Picture an arginine on a helical protein surface, its long side chain ending in a positive charge. It belongs to our target, the pentacotripeptide-repeat region of a PRORP domain-containing protein from Triticinae, shown here as what may be a single domain.

Here is the target: MIDLFNSMKSNGIEATCHVFNILIGAYAKCGVMDEAMLTFTEMRRQGVSPDVFTYATVIVSLCRTSRLANAIDKFDEMIAMGVQPNRPVYQSLIQGYCIIGDAVKAKELVSEMMNKVIPRPDIAFFTSIINSLCKERRVMDAQVIFDLVIM

And here is our starting design, a 92-residue minibinder: MSRRNLTPEQRRILRRFSEFYFFNKDSGLTARELIREFAEEEGEDVDDIRRLVAAVLGDPVDIDDPEAYEKALKKAVDLFHEMELEEIMAAA

Modelled complex:
Amino acid sequence: MIDLFNSMKSNGIEATCHVFNILIGAYAKCGVMDEAMLTFTEMRRQGVSPDVFTYATVIVSLCRTSRLANAIDKFDEMIAMGVQPNRPVYQSLIQGYCIIGDAVKAKELVSEMMNKVIPRPDIAFFTSIINSLCKERRVMDAQVIFDLVIM
Amino acid sequence: MSRRNLTPEQRRILRRFSEFYFFNKDSGLTARELIREFAEEEGEDVDDIRRLVAAVLGDPVDIDDPEAYEKALKKAVDLFHEMELEEIMAAA
Repeated sequence: MIDLFNSMKSNGIEATCHVFNILIGAYAKCGVMDEAMLTFTEMRRQGVSPDVFTYATVIVSLCRTSRLANAIDKFDEMIAMGVQPNRPVYQSLIQGYCIIGDAVKAKELVSEMMNKVIPRPDIAFFTSIINSLCKERRVMDAQVIFDLVIM
Repeated sequence: MSRRNLTPEQRRILRRFSEFYFFNKDSGLTARELIREFAEEEGEDVDDIRRLVAAVLGDPVDIDDPEAYEKALKKAVDLFHEMELEEIMAAA
């Protein structure tokens, strides 16, 4: 990693937010989240500010690899840095909380997402969540999410 | 893919599509639906996106065969990602 950045600098190429996003995305797609997180740390160490796509890539990938606690830590950092979460971030965390059975946190995030004036919820996503909860016999949890998003 | 003829604007659109694909590939949407949804959100023409996908592959895509279309879309996204990564590595 460091050798790559030194070589780029000697060739007159700056390590921009875009370059970091490509590298972090590559690690995330391979499921190598430790390296993705190290690259994120290096991005900040070099004074390159992560943008919404940087945070979303890491958070979504951490959720997909069952590292919800790490995803929550990055979400909190995202908020603290003044970067507004987008729809993929909220939906990944909502799904993560549903999977681990924390319906209270899932409902809180659904409410927050709807209050942030995100243009429209992804109906296919929430239909899938509601169906999964019903299949698990969690009808009351499904009803609350239905009322928040679809009604 | 050893050569790229993509304009900076075409690369920007493909980058955003690759991000959209990464976030939505497990949603149950077909390749046709993914392209339509992306085009609607970005204000792009569906045919323009389809042509960009074909340009990355270097071959026409059979949009009438759903399995072939899904495989082509995944391959195009993977190739574009590899192209961007290769550019970074070559500059190093």

That arginine is the target's Arg64. Every structure and binding effect we discuss is inferred by computation, and none has been observed at the bench. Each candidate makes its swaps in the working design, the best binder so far, and is judged against it. At the outset, the model cannot place the binder on the target with any confidence.

## Candidate 1

We begin with F23V, in the binder's first helix. Without a dependable starting pose, we cannot say what Phe23 touches.

Grafting F23V onto the working design is predicted to improve its grip on the target. A pose emerges, with Val23 nestled against the target's Ala56, Thr57 and Pro88. Perhaps this spot suits a compact hydrophobic group better than a bulky ring. We carry F23V forward.

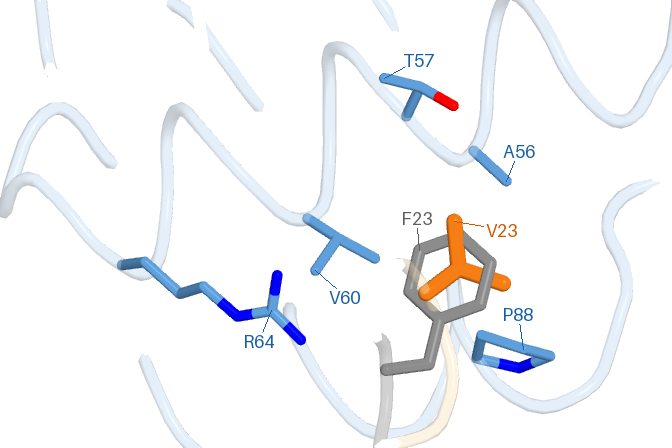
F23V beside the target's Ala56, Thr57 and Pro88, with the old side chain gray, the new one orange and target residues blue. Dashes in these pictures mark polar contacts in a single prediction; the text goes by what most predictions agree on, which may be fewer bonds.

## Candidate 2

Next is D26S+H81L. The binder's Asp26, in a loop, forms a salt bridge with the target's Arg64, while His81, in its fourth helix, rests on the target's Ile22 and Ala26.

The computed verdict on D26S+H81L is strongly detrimental. No trustworthy pose remains. Serine gives up the charge pairing and leucine gives up a flat ring, and either loss could matter.

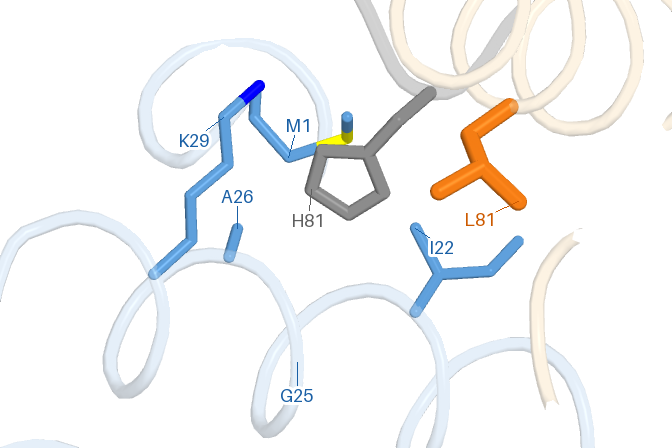
H81L near the target's Ile22, Gly25, Ala26 and Lys29.

## Candidate 3

A91R sits at the end of the fourth helix, where Ala91 leans on the target's Ile13 and hydrogen-bonds to its Asn11 through the backbone.

The A91R variant shows essentially unchanged predicted binding. Arg91 only grazes those residues, and contact with the target's Leu4 passes from the binder's Ala92 to Met89. This end seems able to adjust. We keep alanine for now.

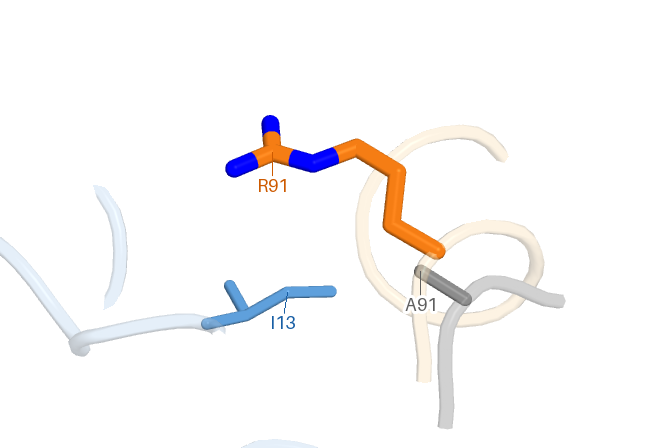
A91R beside the target's Ile13.

## Candidate 4

Now take R15T+L29W. Arg15, in the first helix, lies against the target's His18 and hydrogen-bonds to it. The loop residue Leu29 touches the target's Asp122.

This variant's modelled engagement likely remains steady. Thr15 keeps the His18 contact without the hydrogen bond. Trp29 reaches the target's Arg87 and hydrogen-bonds to Asp122, but the binder's Glu37 loses its salt bridge to Arg87. Gains and losses may cancel, and we keep neither swap.

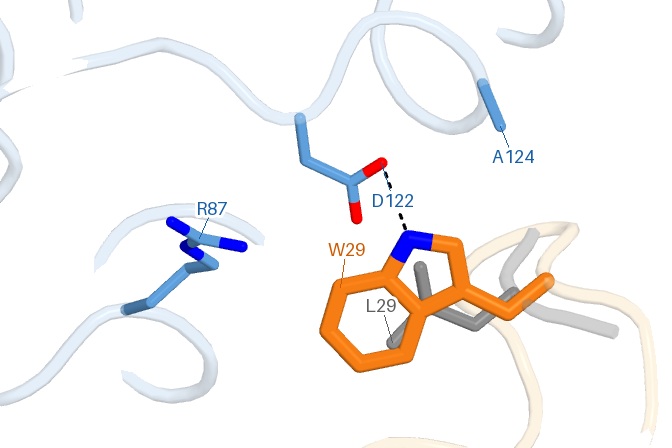
L29W among the target's Arg87, Asp122 and Ala124.

## Candidate 5

D26F changes only the loop aspartate that pairs with the target's Arg64.

Grafting D26F onto the working design is expected to loosen its grip. The binder's placement becomes uncertain. An aromatic ring can stack on arginine, but here it apparently cannot stand in for a negative charge.

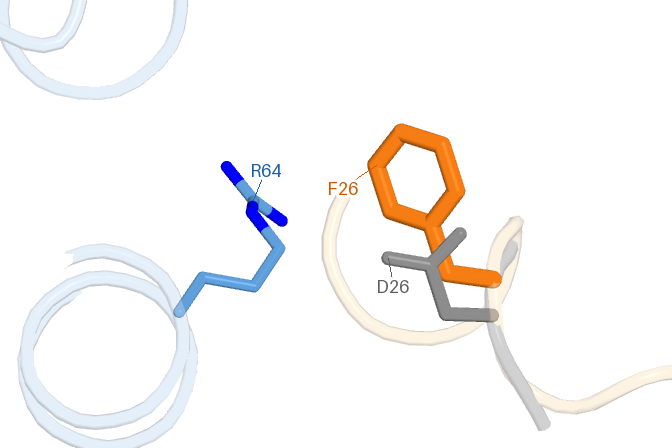
D26F beside the target's Arg64.

## Candidate 6

Consider F22V+E84D. Phe22, in the first helix, contacts the target's Ala28 and Thr57, with a backbone hydrogen bond to Arg64. Glu84, in the fourth, hydrogen-bonds to the target's His18 and lies along Ile22.

The predicted verdict is heavily detrimental, and the model cannot settle on a pose. Both side chains get shorter, so either might fall short of its partners.

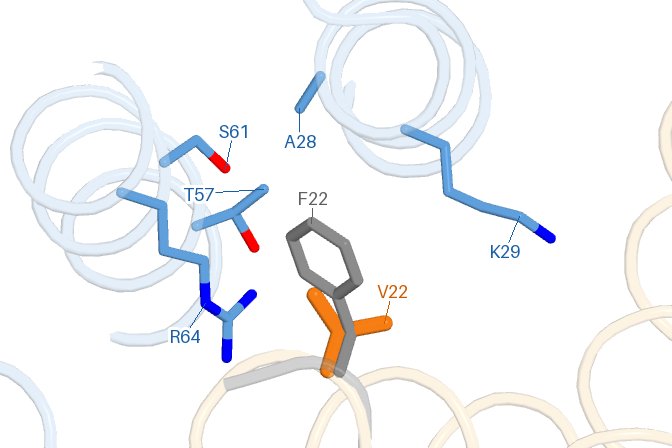
F22V, laid onto the earlier design's pose, near the target's Ala28, Thr57 and Arg64.

## Candidate 7

D26V+S27G alters neighbouring loop positions. Asp26 supplies the bridge to the target's Arg64, and Ser27 brushes the target's Gln91, Asp122, Ala124 and Phe125.

This variant shows much poorer predicted binding, with no reliable placement. Glycine may make the loop floppier, but notice the common thread: every candidate that removes Asp26 has lost its pose.

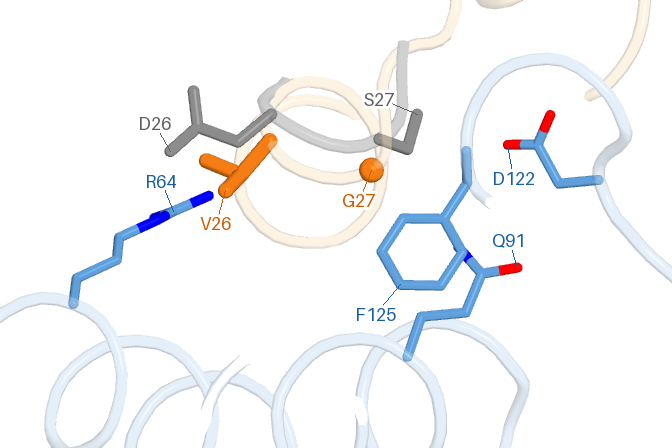
D26V+S27G, laid onto the earlier design's pose, near the target's Arg64, Gln91, Asp122 and Phe125.

## Candidate 8

F22R replaces just the ring that sits against the target's Ala28 and Thr57.

The variant's computed engagement likely fades sharply. Again there is no dependable pose. A plausible reason is that arginine gives up the ring's hydrophobic contact and brings positive charge near the target's Lys29 and Arg64.

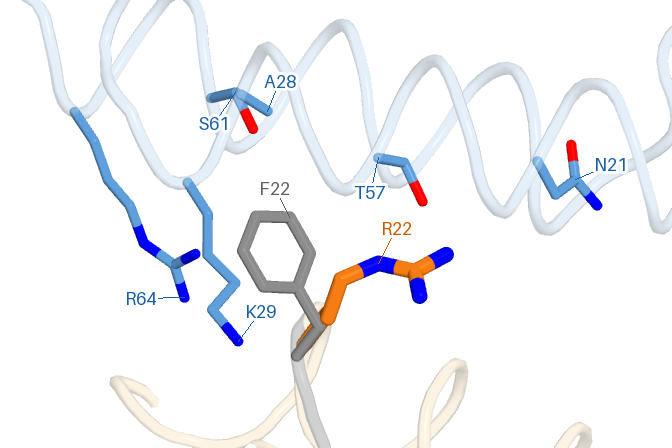
F22R, laid onto the earlier design's pose, near the target's Ala28, Lys29, Thr57 and Arg64.

## Candidate 9

I88V trims a fourth-helix side chain that meets the target's Val19 and Ile22.

Grafting on I88V leaves the predicted grip about the same. Val88 reaches both partners, which may explain the tolerance, although the binder's Glu84 loses its hydrogen bond to His18. Isoleucine stays.

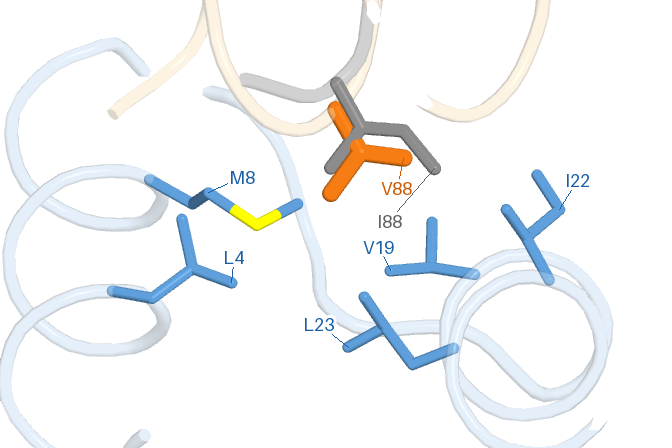
I88V near the target's Leu4, Val19 and Ile22.

## Candidate 10

R15Q+E84R changes two binder residues that hydrogen-bond to the target's His18. Glu84 also touches the target's Ile22.

The modelled verdict is severely detrimental, leaving no credible pose. Threonine was tolerated at position 15, so suspicion leans toward the charge reversal at 84, though this pair cannot establish that.

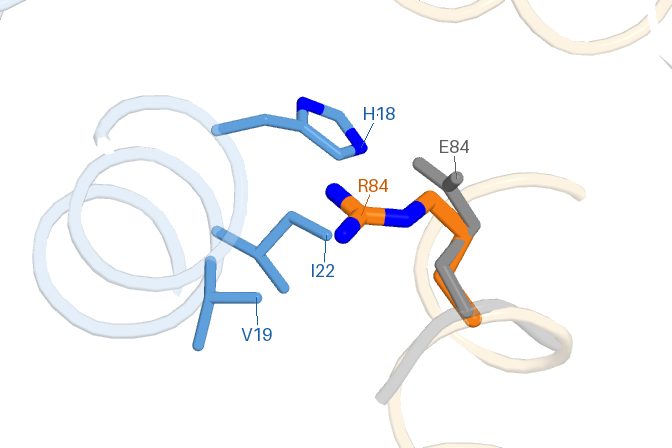
E84R, laid onto the earlier design's pose, near the target's His18, Val19 and Ile22.

## Candidate 11

Both swaps in R15L+E19Q lie in the first helix. Arg15 engages the target's His18, while Glu19 hydrogen-bonds to the target's Asn21 and rests on Phe53.

The variant shows far better predicted binding. Leu15 spreads across His18, Asn21 and Ile22, and Gln19 preserves the glutamate's contacts without its charge. The binder's Arg16, Phe22 and Leu85 also pick up the target's Phe53, Ser61 and Ala26, respectively. Having less charge to bury may help the helices seat, but we cannot divide the credit. Both swaps join the working design.

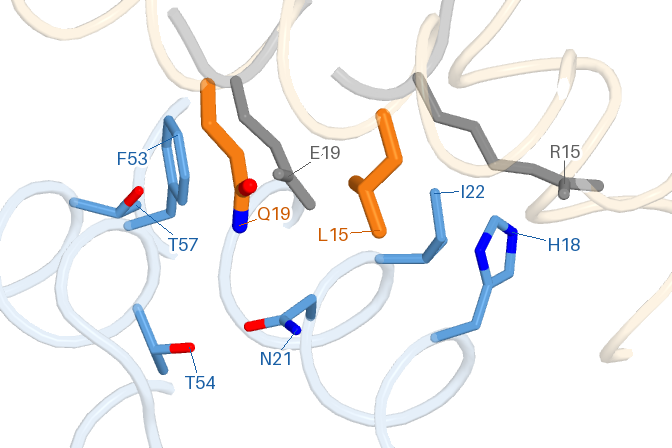
R15L+E19Q near the target's His18, Asn21, Ile22 and Phe53.

## Candidate 12

H81F+A91R takes us to the fourth helix. His81 now touches the target's Ile22 and Gly25, and Ala91 only skims its Asn11 and Ile13.

This variant's predicted engagement likely intensifies. Phe81 covers Ile22, Gly25, Ala26 and Lys29, while Arg91 stays marginal. Since A91R alone did little earlier, phenylalanine is the probable contributor, laying a hydrophobic face over small target residues. We keep both.

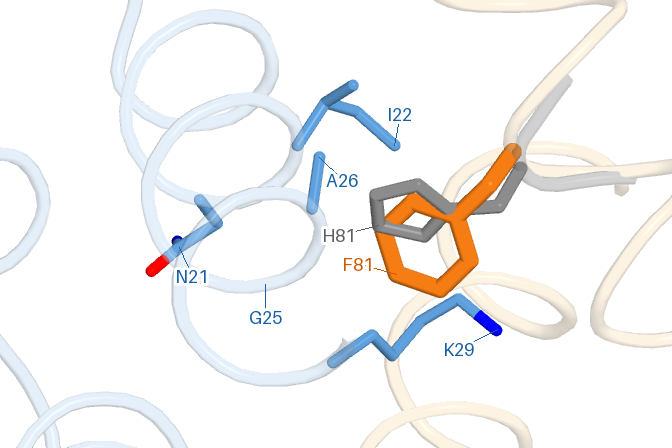
H81F against the target's Ile22, Gly25, Ala26 and Lys29.

## Candidate 13

In E42K+L85I, the second helix's Glu42 touches the target's Phe53, and the fourth helix's Leu85 contacts its Ile22 and Ala26.

Grafting on this pair is expected to leave the grip much as it is. Lys42 still meets Phe53, suggesting that this contact cares little about the sign of the charge. Ile85 holds Ile22 but loses Ala26. Neither swap is retained.

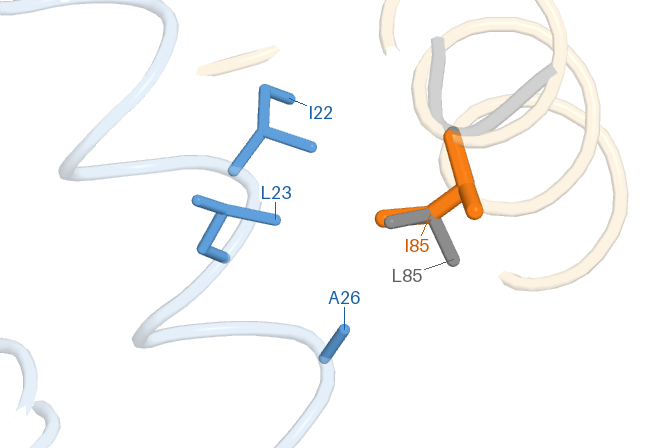
L85I near the target's Ile22, Leu23 and Ala26.

## Candidate 14

F22R+F81L replaces two binder rings. Phe22 now contacts the target's Ala28, Lys29, Thr57 and Ser61, and Phe81 spans its Ile22, Gly25, Ala26 and Lys29.

The computed verdict is detrimental. Arg22 keeps the backbone bond to Arg64 but sits close to the like-charged Lys29, and Leu81 hardly reaches Ile22. The binder's Phe80, Leu85 and Ile88 shed contacts too. Repulsion and thinner packing probably both contribute.

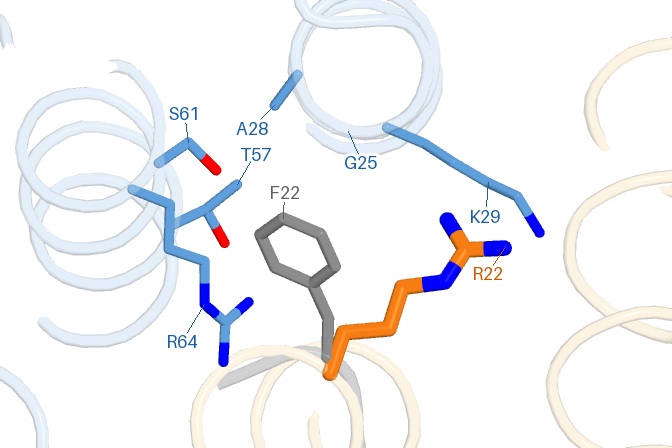
F22R near the target's Ala28, Lys29, Thr57, Ser61 and Arg64.

## Candidate 15

Now for R11Q+I88V. Arg11, in the first helix, just brushes the target's His18. Ile88 at this stage reaches the target's Leu4 as well as Val19 and Ile22.

The variant shows poorer predicted binding. Gln11 remains peripheral, Val88 keeps only Val19, and the binder's Phe81 slips off Ala26. Valine was tolerated before, so either the extra carbon matters more in this design or losing Arg11 has a cost.

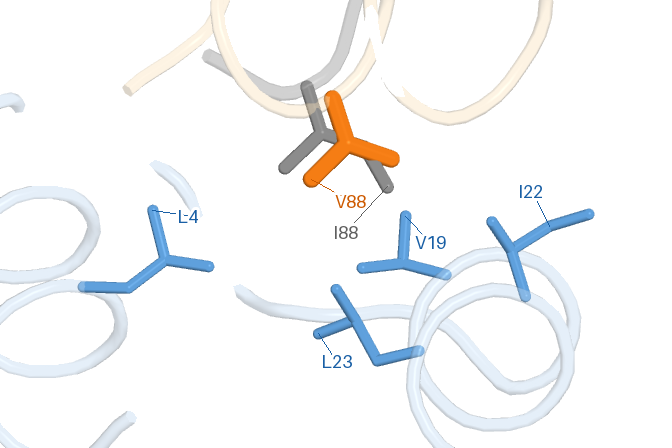
I88V near the target's Leu4, Val19, Ile22 and Leu23.

## Candidate 16

R11N+L15Q changes the first helix where Arg11 grazes the target's His18 and Leu15 lies against His18 and Asn21.

Its modelled engagement likely fades dramatically. Asn11 makes no lasting contact, and Gln15 hydrogen-bonds to His18 but leaves Asn21. The binder's Phe22, Phe80 and Leu85 also lose contacts. A hydrogen bond seems a poor trade for leucine's packing, though the swap at 11 may share the blame.

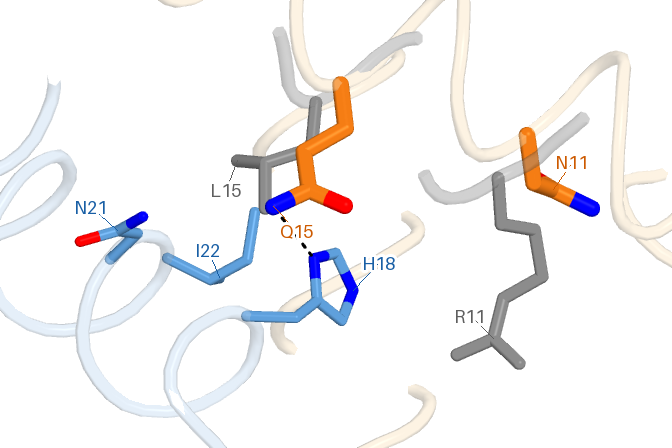
R11N+L15Q near the target's His18, Asn21 and Ile22.

## Candidate 17

R16W+S27Y introduces aromatic rings. Arg16, in the first helix, rests on the target's Phe53, and the loop's Ser27 lightly touches its Asp122.

Grafting on this pair is predicted to loosen the grip greatly. Trp16 keeps Phe53, Tyr27 meets the target's Phe125 and hydrogen-bonds to Gln95, and the binder's Gln19 and Val23 gain hydrogen bonds. Yet Phe22 loses the target's Ala28 and Thr57, and Val23 loses Ala56. The added bulk may pry the first helix from its seat.

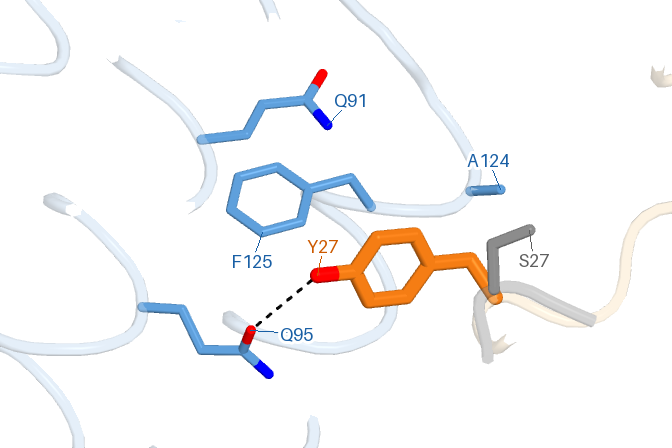
S27Y, with the old binder laid onto the new pose, near the target's Gln91, Gln95, Ala124 and Phe125.

## Candidate 18

D47E lengthens a third-helix side chain that has no consistent contact with the target.

The predicted verdict is inconsequential. Glu47 also stays clear, as we might expect away from the interface. The binder's Met89 loses the target's Leu4, with no evident cost. We keep aspartate.

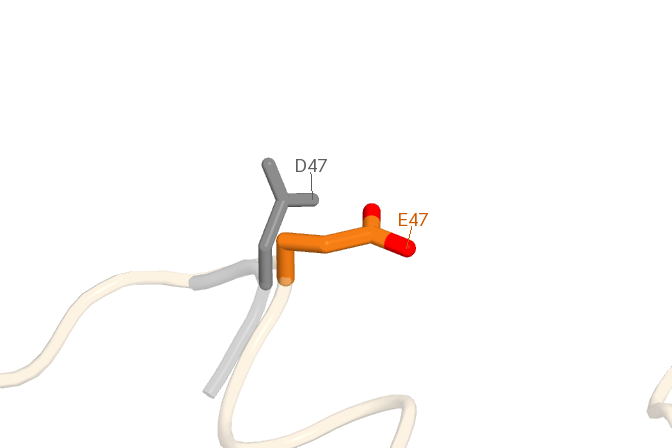
D47E, with no target residue close enough to be drawn.

## What the predictions favor

The best design overall is candidate 12, carrying R15L+E19Q+F23V+H81F+A91R. It has a confidently modelled interface and is predicted to bind far better than the start.

Here is its sequence: MSRRNLTPEQRRILLRFSQFYFVNKDSGLTARELIREFAEEEGEDVDDIRRLVAAVLGDPVDIDDPEAYEKALKKAVDLFFEMELEEIMARA

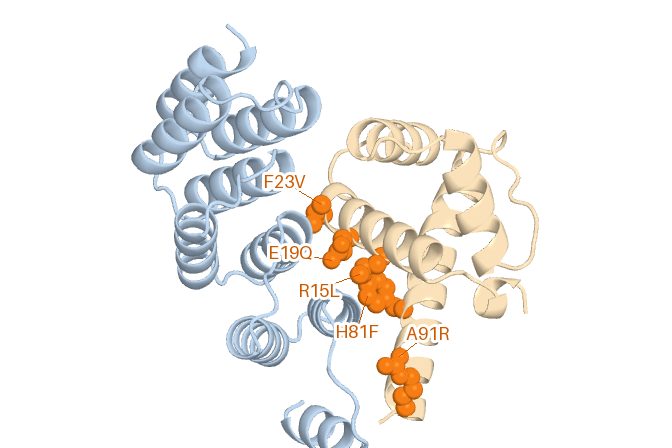
The final complex, with the target pale blue, the binder pale orange and side chains that differ from the start as orange spheres.

For this target, the predictions favor two helices with well-fitted hydrophobic side chains, backed by an acidic loop residue. On the binder's first helix, that means leucine at 15 against the target's His18 and Asn21, an aromatic ring at 22 over Ala28 and Thr57, and compact valine at 23 against Ala56, Val60 and Pro88. Glutamine at 19, by the target's Phe53, is favored together with Leu15. In the loop, Asp26 answers the target's Arg64.

On the fourth helix, the models favor phenylalanine at 81 over the target's Gly25 and Ala26, with Leu85 and Ile88 gathering around its Ile22. Glu84, beside the target's His18, looks worth keeping, though it was never changed alone. Binder positions 42, 47 and 91 appear forgiving of the swaps tried.

The predictions argue against removing the charge at 26, putting a positive charge at 22, or adding bulk at 16 and 27 together. Above all, they discourage gaining hydrogen bonds at the expense of the central hydrophobic fit.